# Antibody Fv changes against HSM_0997

The target is UPF0434 protein HSM_0997 from Histophilus somni.

Target sequence: MNGRLLEIVACPICQGRLKYDSENEQLICHFDHIAYPIKQGIPILLSDQAIGLSTSLTNPEQQNQ

Starting Fv, numbered sequentially along each chain: VH: QITLKESGPTLVKPTQTLTLTCTFSGFSLSTISMDFSWIRQPPGKALEWLALIQSDDDTRNNPSLKSRLTVTKDTSKNQVVLTMTNMDPVDTATYYCARLASRGAAGYWGQGTLVTVSS VL: DIQMTQSPSSLSTSVGDRVTITCRASQGISDNLAWYQQKPGKAPKLLIYEASYLRSGVASRFSGSGSGTDFTFTISSLQPEDVATYFCQQSYNYPWTFGQGTKLEIK

Modelled complex:
């Protein structure tokens, strides 16, 4: 993934920063807990094609952030 | 882009069961699994968290209301549903649905619906 | 339950002034704290999450700080459109709880 492209792309939902996940070829928005696929080197930044990430919300016993 | 809207009755009688539906647009629950919460606010009072449903359909209810609350998700209709039994005038409030973001912050809110419980 | 206590309950100040609101948790919550703005007849709007991170699209005059039990929300230079009620929320332990709110007005 081109590092300069990562500087100018933003989450289409919240406009926050996206992180590259090279293992799964996707861009991750940590605020929204959503992944956007990269197909043939092209990020698909469409909310209807995003993949929700199943994450635990803050654990009552502990969550270190 | 993301829009949430609460719908359901605005007037219920004491002892009745309230059913509120939160309908989403701008994304599809059949392709995106997300976390949602219900929150209410009595007129002029503080917000009260009611319940949540996670992307894996796990739920948590406010213990003070636990036996009265049920939250379900209908992915085919892009909806999250709150059911609250045995309504009482003290339950009069504006009810909000919200999509949860990082660390359980309520990042996206519906406009809210005022539910009045009165005989 | 974790009690969230805000101070002050209301505040009246001038355009351009620095505004400070505090939120105290009855037990440690690390940085699992959010700040919301609510205007009359409207849903709350998330401004700050994880105690100190400004939500994208929120004006830079808003900031948050703190960890553990003591948290501060700041408006560096009050604007007319900032008249609202502000409240904090913890998401560390169920039930999630909100502060009672701080009503901010302009003199």
């Amino acid at each position: 993934m081109n590092g300069r492209l990562l500087e100018i792309v933003a989450c289409p939902i919240c406009q926050g920063r996206l992180k590259y996940d090279s293992e799964n070829e996707q861009l991750i928005c940590h605020f929204d807990h959503i992944a956007y696929p990269i197909k043939q080197g092209i990020p698909i930044l469409l909310s209807d094609q995003a993949i929700g990430l199943s994450t635990s919300l803050t654990n009552p016993e502990q969550q270190n952030q | 882009q993301i829009t949430l809207k609460e719908s359901g009755p605005t007037l219920v009688k004491p002892t009745q069961t309230l059913t509120l539906t939160c309908t989403f647009s701008g994304f599809s629950l059949s392709t995106i699994s997300m976390d949602f919460s219900w929150i209410r606010q009595p007129p002029g009072k503080a917000l009260e968290w009611l319940a949540l449903i996670q992307s894996d359909d796990d739920t948590r209810n406010n213990p003070s209301l636990k036996s009265r609350l049920t939250v379900t998700k209908d992915t085919s209709k892009n909806q999250v549903v709150l059911t609250m039994t045995n309504m009482d005038p003290v339950d009069t409030a504006t009810y909000y649905c919200a999509r949860l973001a990082s660390r359980g912050a309520a990042g996206y809110w519906g406009q809210g619906t005022l539910v009045t419980v009165s005989s | 339950d974790i009690q969230m206590t805000q101070s002050p309950s209301s505040l009246s100040t001038s355009v351009g002034d620095r505004v400070t609101i505090t939120c105290r948790a009855s037990q440690g919550i690390s940085d699992n704290l959010a700040w919301y703005q609510q205007k009359p007849g409207k849903a709350p709007k998330l401004l700050i999450y994880e105690a100190s991170y400004l939500r994208s699209g929120v004006a830079s005059r808003f900031s948050g700080s703190g960890s553990g039990t003591d948290f501060t929300f700041t408006i560096s230079s009050l604007q007319p459109e900032d008249v609202a009620t502000y409240f904090c929320q913890q998401s560390y332990n169920y039930p999630w709880t909100f502060g009672q709110g701080t009503k901010l007005e302009i003199k």

All structures and binding effects here are computed, so they are plausible estimates and not measurements.

## The VH loops and CDR-L3

What does VH Q54H, in CDR-H2, do to the starting design?

Prediction: It ranks about the same, so the starting design remains the baseline, the best design so far. The glutamine only grazes target T55 and L57, whereas histidine rests against T55. The Fv also moves, gaining contact between VH F27 and target I13 but losing that between VH I32 and target A50. These effects may cancel.

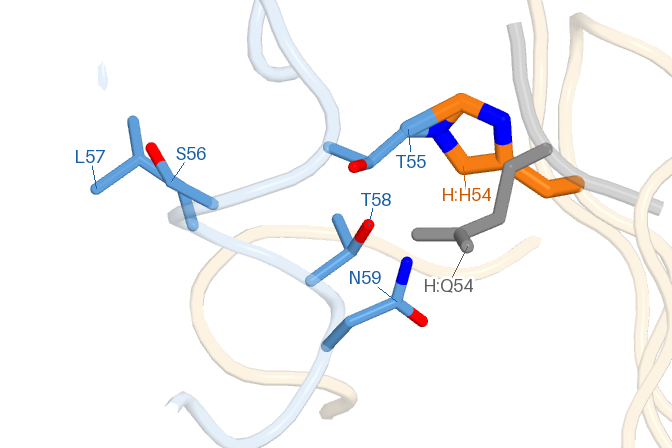
VH Q54H near target T55, S56 and L57, with the old side chain gray, the new one orange and target residues blue. Here and below, any dashes link polar atoms that lie close in one sampled model; the text counts only contacts that most of the models share.

How does VH R60Y/VL Y94L fare?

Prediction: Predicted affinity is essentially unchanged, and neither change is kept. The CDR-H2 arginine has no stable partner, and the CDR-L3 tyrosine only brushes target L57 and T58. Both replacements lie against target L57, and the leucine also reaches target Q62. This looks chemically suitable, but the Fv repositions and VL S56 loses its hydrogen bond to the backbone of target Q15.

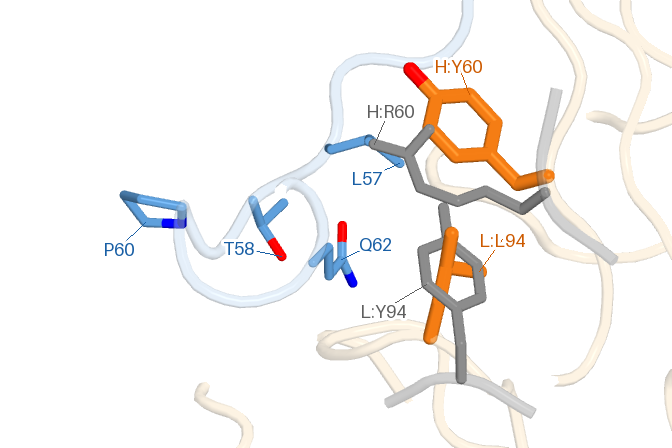
VH R60Y/VL Y94L with target L57, T58, P60 and Q62.

What follows from VH R99L in CDR-H3?

Prediction: The predicted effect is neutral, and the baseline stays. Arginine forms a salt bridge with target D32 and hydrogen-bonds to its backbone, while leucine finds no lasting contact. In the adjusted pose, VH M34 meets target D32 and VH Q54 engages target T55, which may compensate.

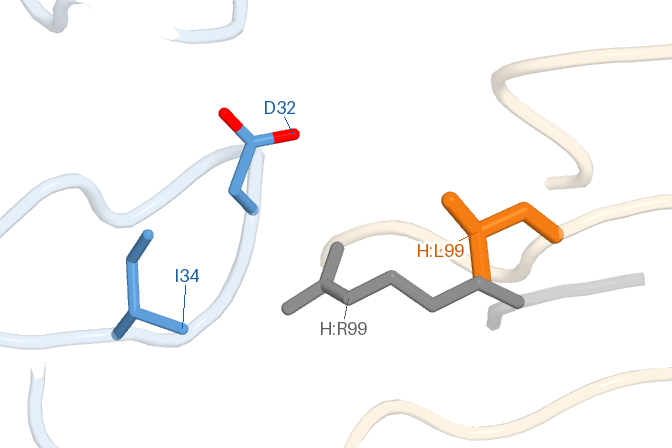
VH R99L with target D32 and I34.

Does VL N93D in CDR-L3 alter the ranking?

Prediction: It ranks level with the baseline and is set aside. Asparagine skims target P60, and aspartate has no consistent partner. This position seems peripheral, and new hydrogen bonds elsewhere, including VH R60 to target T58, bring no net benefit.

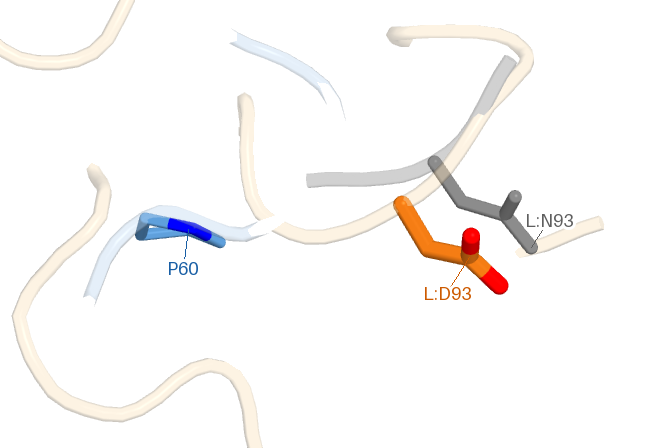
VL N93D with target P60.

What about the pair VH Q54E/VL N93D?

Prediction: No change in affinity is expected, so the baseline holds. Like the glutamine, VH E54 hardly reaches target T55 and L57, and VL D93 again gives up a faint contact with target P60. Neither added negative charge finds a firm partner, which may explain the indifference.

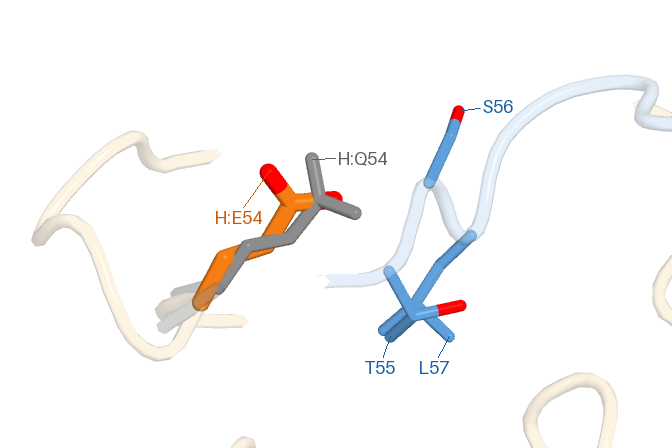
VH Q54E with target T55, S56 and L57.

What happens with VH I32G in CDR-H1?

Prediction: This candidate is computed to be neutral and is not adopted. Isoleucine sits against target A50, whereas glycine only skirts target S47 and A50. As the Fv resettles, VH F27 meets target I13 and S47, and VH S33 bonds to the backbone of target G52. Neighbors in the loop may make up for the missing side chain.

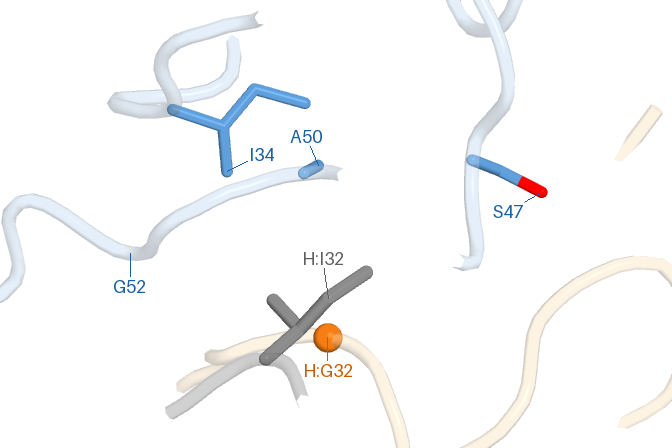
VH I32G with target I34, S47, A50 and G52.

## Around target F31 and D32

How does VH R103Y/Y108L, in CDR-H3, compare with the baseline?

Prediction: It ranks worse and is dropped. In the baseline, VH R103 has only a glancing contact with target Q63, while VH Y108 lies against target I13, F31 and D32 and hydrogen-bonds to D32. The candidate cannot be placed reliably on the target, so its contacts are unknown. Losing the ring and hydroxyl of VH Y108 could matter, but the two changes are not separated.

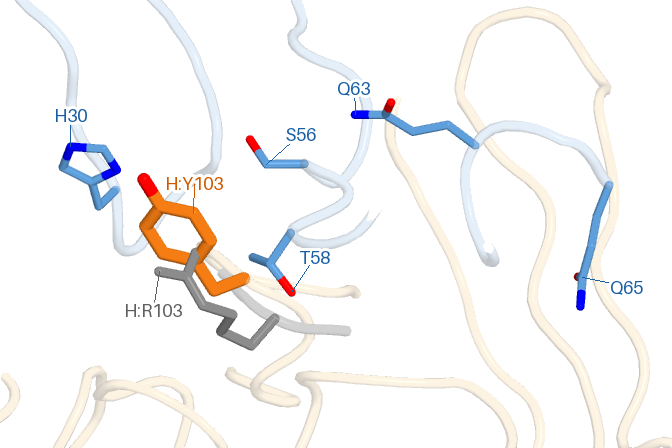
VH R103Y with target H30, S56, T58, Q63 and Q65.

What is the effect of the framework change VL Y49M?

Prediction: Predicted affinity increases, and this candidate becomes the baseline. Tyrosine contacts target F31, while methionine contacts both target H30 and F31. Its flexible, nonpolar side chain may fit the adjacent rings more easily. The Fv also moves, and VH D35 gains hydrogen bonds to target T55 while VH S102 loses its backbone bond with target F31, so the benefit need not be purely local.

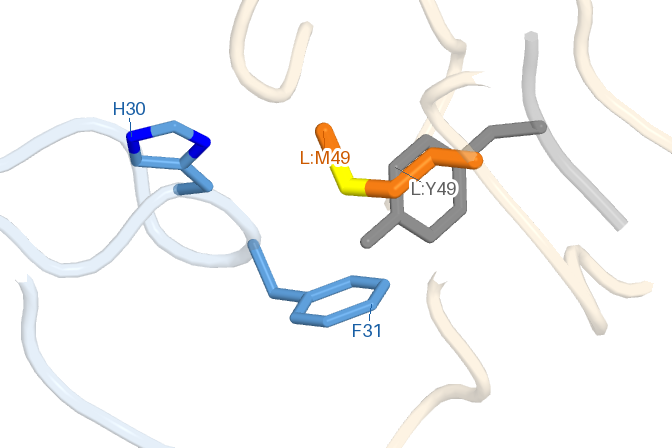
VL Y49M with target H30 and F31.

## CDR-H1, CDR-L3 and CDR-H3

With VL M49 in place, what does VH D35R/VL Y94H do?

Prediction: The ranking hardly moves, and the pair is not retained. VH D35 hydrogen-bonds to target S54 and T55, whereas the longer arginine merely brushes target L57 and Q63. VL Y94 contacts target L57 and Q62, while histidine instead bonds to target Q63. New contacts in the altered pose, including VH T31 to the backbone of target D48, may offset the losses.

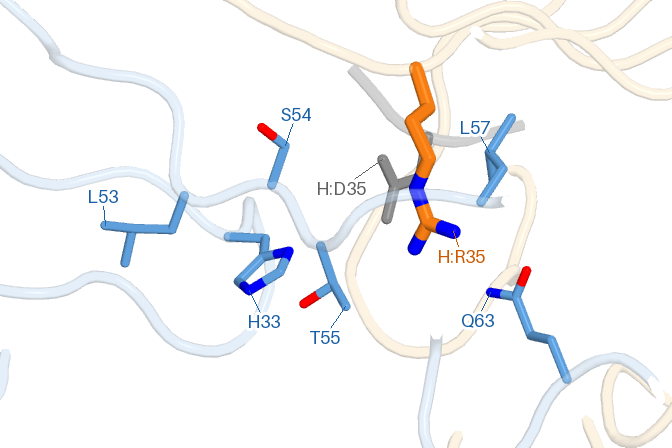
VH D35R with target S54, T55, L57 and Q63.

How does the design respond to VH F27V in CDR-H1?

Prediction: Expected affinity stays about level, and the baseline is unchanged. Both side chains rest against target I13, suggesting that a smaller hydrophobic group serves as well as a ring here.

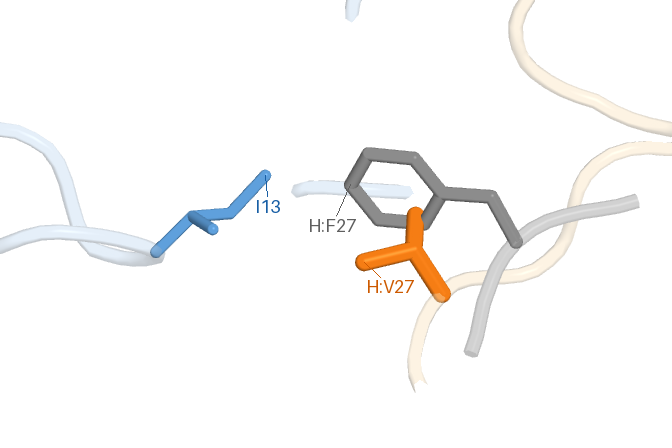
VH F27V with target I13.

What does VL Y94L do on its own?

Prediction: The change is computed to be favorable and joins VL Y49M in the baseline. Tyrosine contacts target L57 and Q62, with a hydrogen bond from its backbone to Q62. Leucine keeps only the contact with target L57, and VH M34 newly meets target I34. A leucine pair may give a better nonpolar fit. The same change is neutral alongside VH R60Y in the starting design, so its value appears to depend on context.

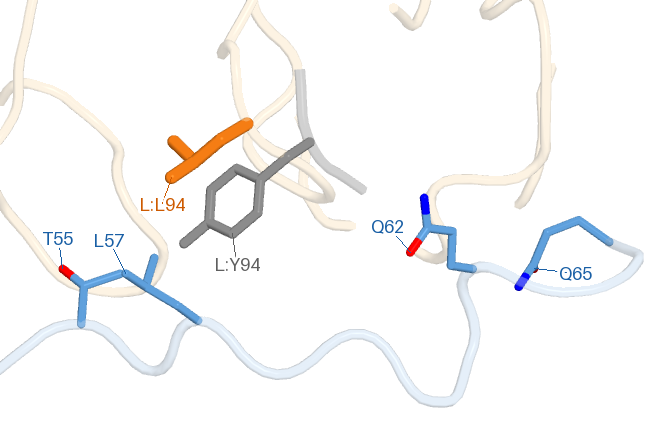
VL Y94L with target T55, L57, Q62 and Q65.

Where does VH Y108H rank?

Prediction: It ranks alongside the baseline and is not carried forward. Tyrosine touches and hydrogen-bonds to target D32, while histidine only grazes target F31 and D32. VH S28 gains bonds to the backbones of target S47 and D48, possibly compensating. The tyrosine therefore seems replaceable in this setting.

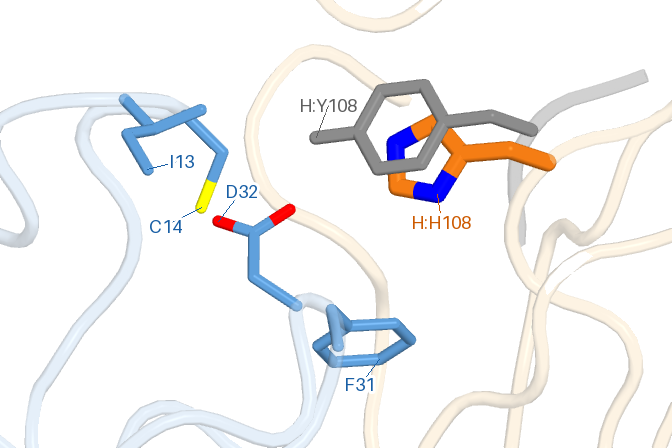
VH Y108H with target I13, C14, F31 and D32.

## The CDR-L2 region and other loops

What results from VH G104I/VL S56H?

Prediction: The pair is expected to reduce affinity and is discarded. In CDR-H3, isoleucine turns glycine's marginal contact with target T55 into a firm one. In CDR-L2, histidine keeps serine's bond to the backbone of target Q15 and adds contact with target Q15 and G16. However, VH D35 loses its hold on target S54. Added bulk may disturb this polar contact, though neither change can be blamed individually.

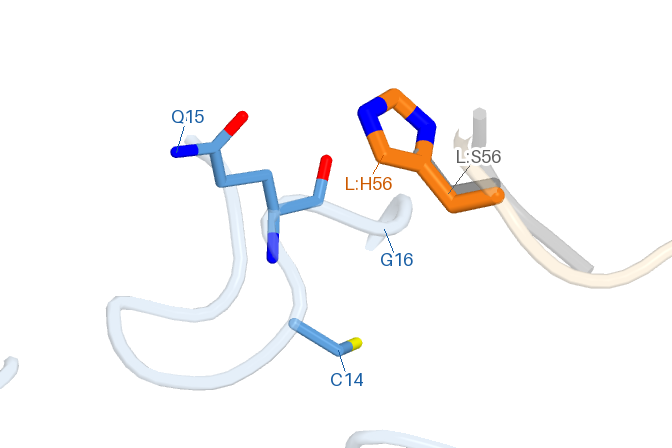
VL S56H with target C14, Q15 and G16.

How does VL M49Y/W96Y fare?

Prediction: The predicted effect is negative, so the baseline stands. Tyrosine at VL 49 keeps methionine's contact with target F31 but not with H30. In CDR-L3, tryptophan leans on target T55, whereas the smaller tyrosine scarcely reaches target S56 and L57. The Fv moves, and VH D35 loses bonds to target S54 and the T55 backbone. The result fits the earlier preference for methionine, but the share due to VL W96Y is unknown.

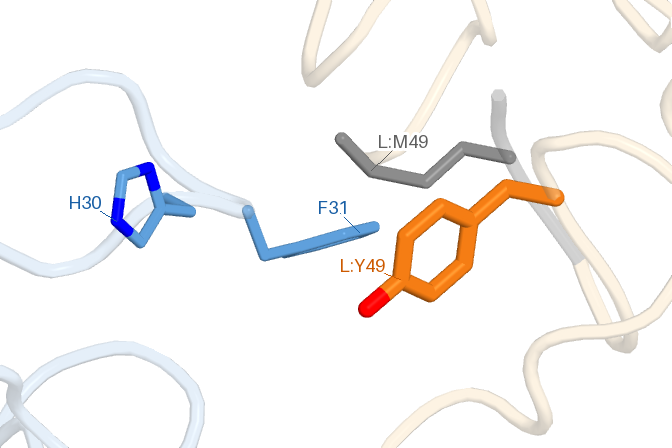
VL M49Y with target H30 and F31.

What is the effect of VH I32Q/VL E50T?

Prediction: This candidate ranks better, and both changes enter the baseline. VH I32 lies loosely near target I34, S47 and A50 to G52, and VL E50 in CDR-L2 hydrogen-bonds to target H30. Neither replacement makes a stable contact, so their own interactions do not explain the gain. CDR-H1 may settle better, since VH S28 now meets target D48 and VH L29 meets target I34 and A50. Neither change can be credited alone.

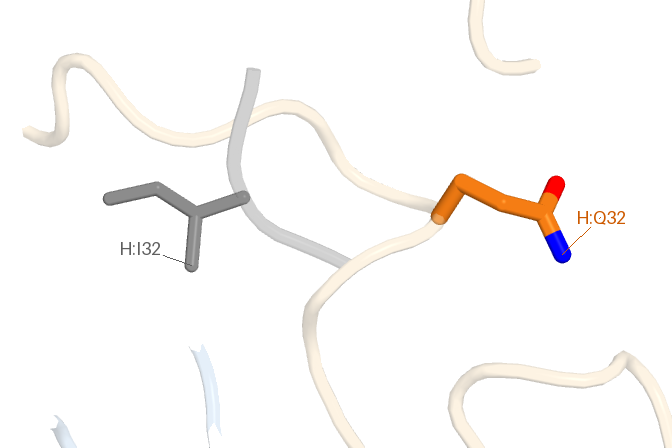
VH I32Q, with the old binder laid onto the new pose and no target residue close enough to draw.

## The whole interface

The best design carries VH I32Q and VL Y49M/E50T/Y94L. It ranks far better than the start, and its interface is predicted with moderate confidence.

Final sequence: VH: QITLKESGPTLVKPTQTLTLTCTFSGFSLSTQSMDFSWIRQPPGKALEWLALIQSDDDTRNNPSLKSRLTVTKDTSKNQVVLTMTNMDPVDTATYYCARLASRGAAGYWGQGTLVTVSS VL: DIQMTQSPSSLSTSVGDRVTITCRASQGISDNLAWYQQKPGKAPKLLIMTASYLRSGVASRFSGSGSGTDFTFTISSLQPEDVATYFCQQSYNLPWTFGQGTKLEIK

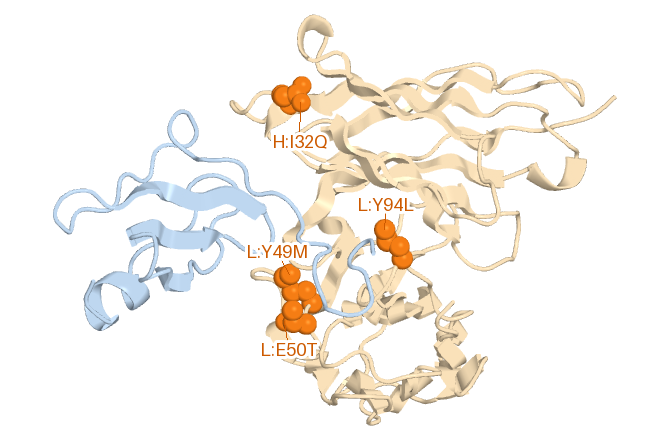
The final complex, with the target pale blue, the binder pale orange and side chains that differ from the start as orange spheres.

The predictions favor close packing around target H30 and F31. Flexible, nonpolar VL M49 and aromatic VL Y53 contact both rings, while VL L46, VL R55 and VH A101 surround F31 and VH S102 hydrogen-bonds to H30. Target L57 suits aliphatic partners, here VL L94 and VH L52. Likewise, VH I2 covers target I13, and VH L29 covers target I34 and A50.

At target S54 and T55, the favored design offers hydrogen-bonding side chains at VH D35, Q54 and S55, with the broad ring of VL W96 against T55. VH R99 and Y108 bond to target D32, although each can be replaced without a clear predicted cost. VH 32 and VL 50 appear to need no direct contact.

The combinations to avoid, according to the predictions, are VH R103Y/Y108L, VH G104I/VL S56H and VL M49Y/W96Y. Extra local contact is not enough by itself: the predictions favor side chains that fit while letting the surrounding loops settle against the target.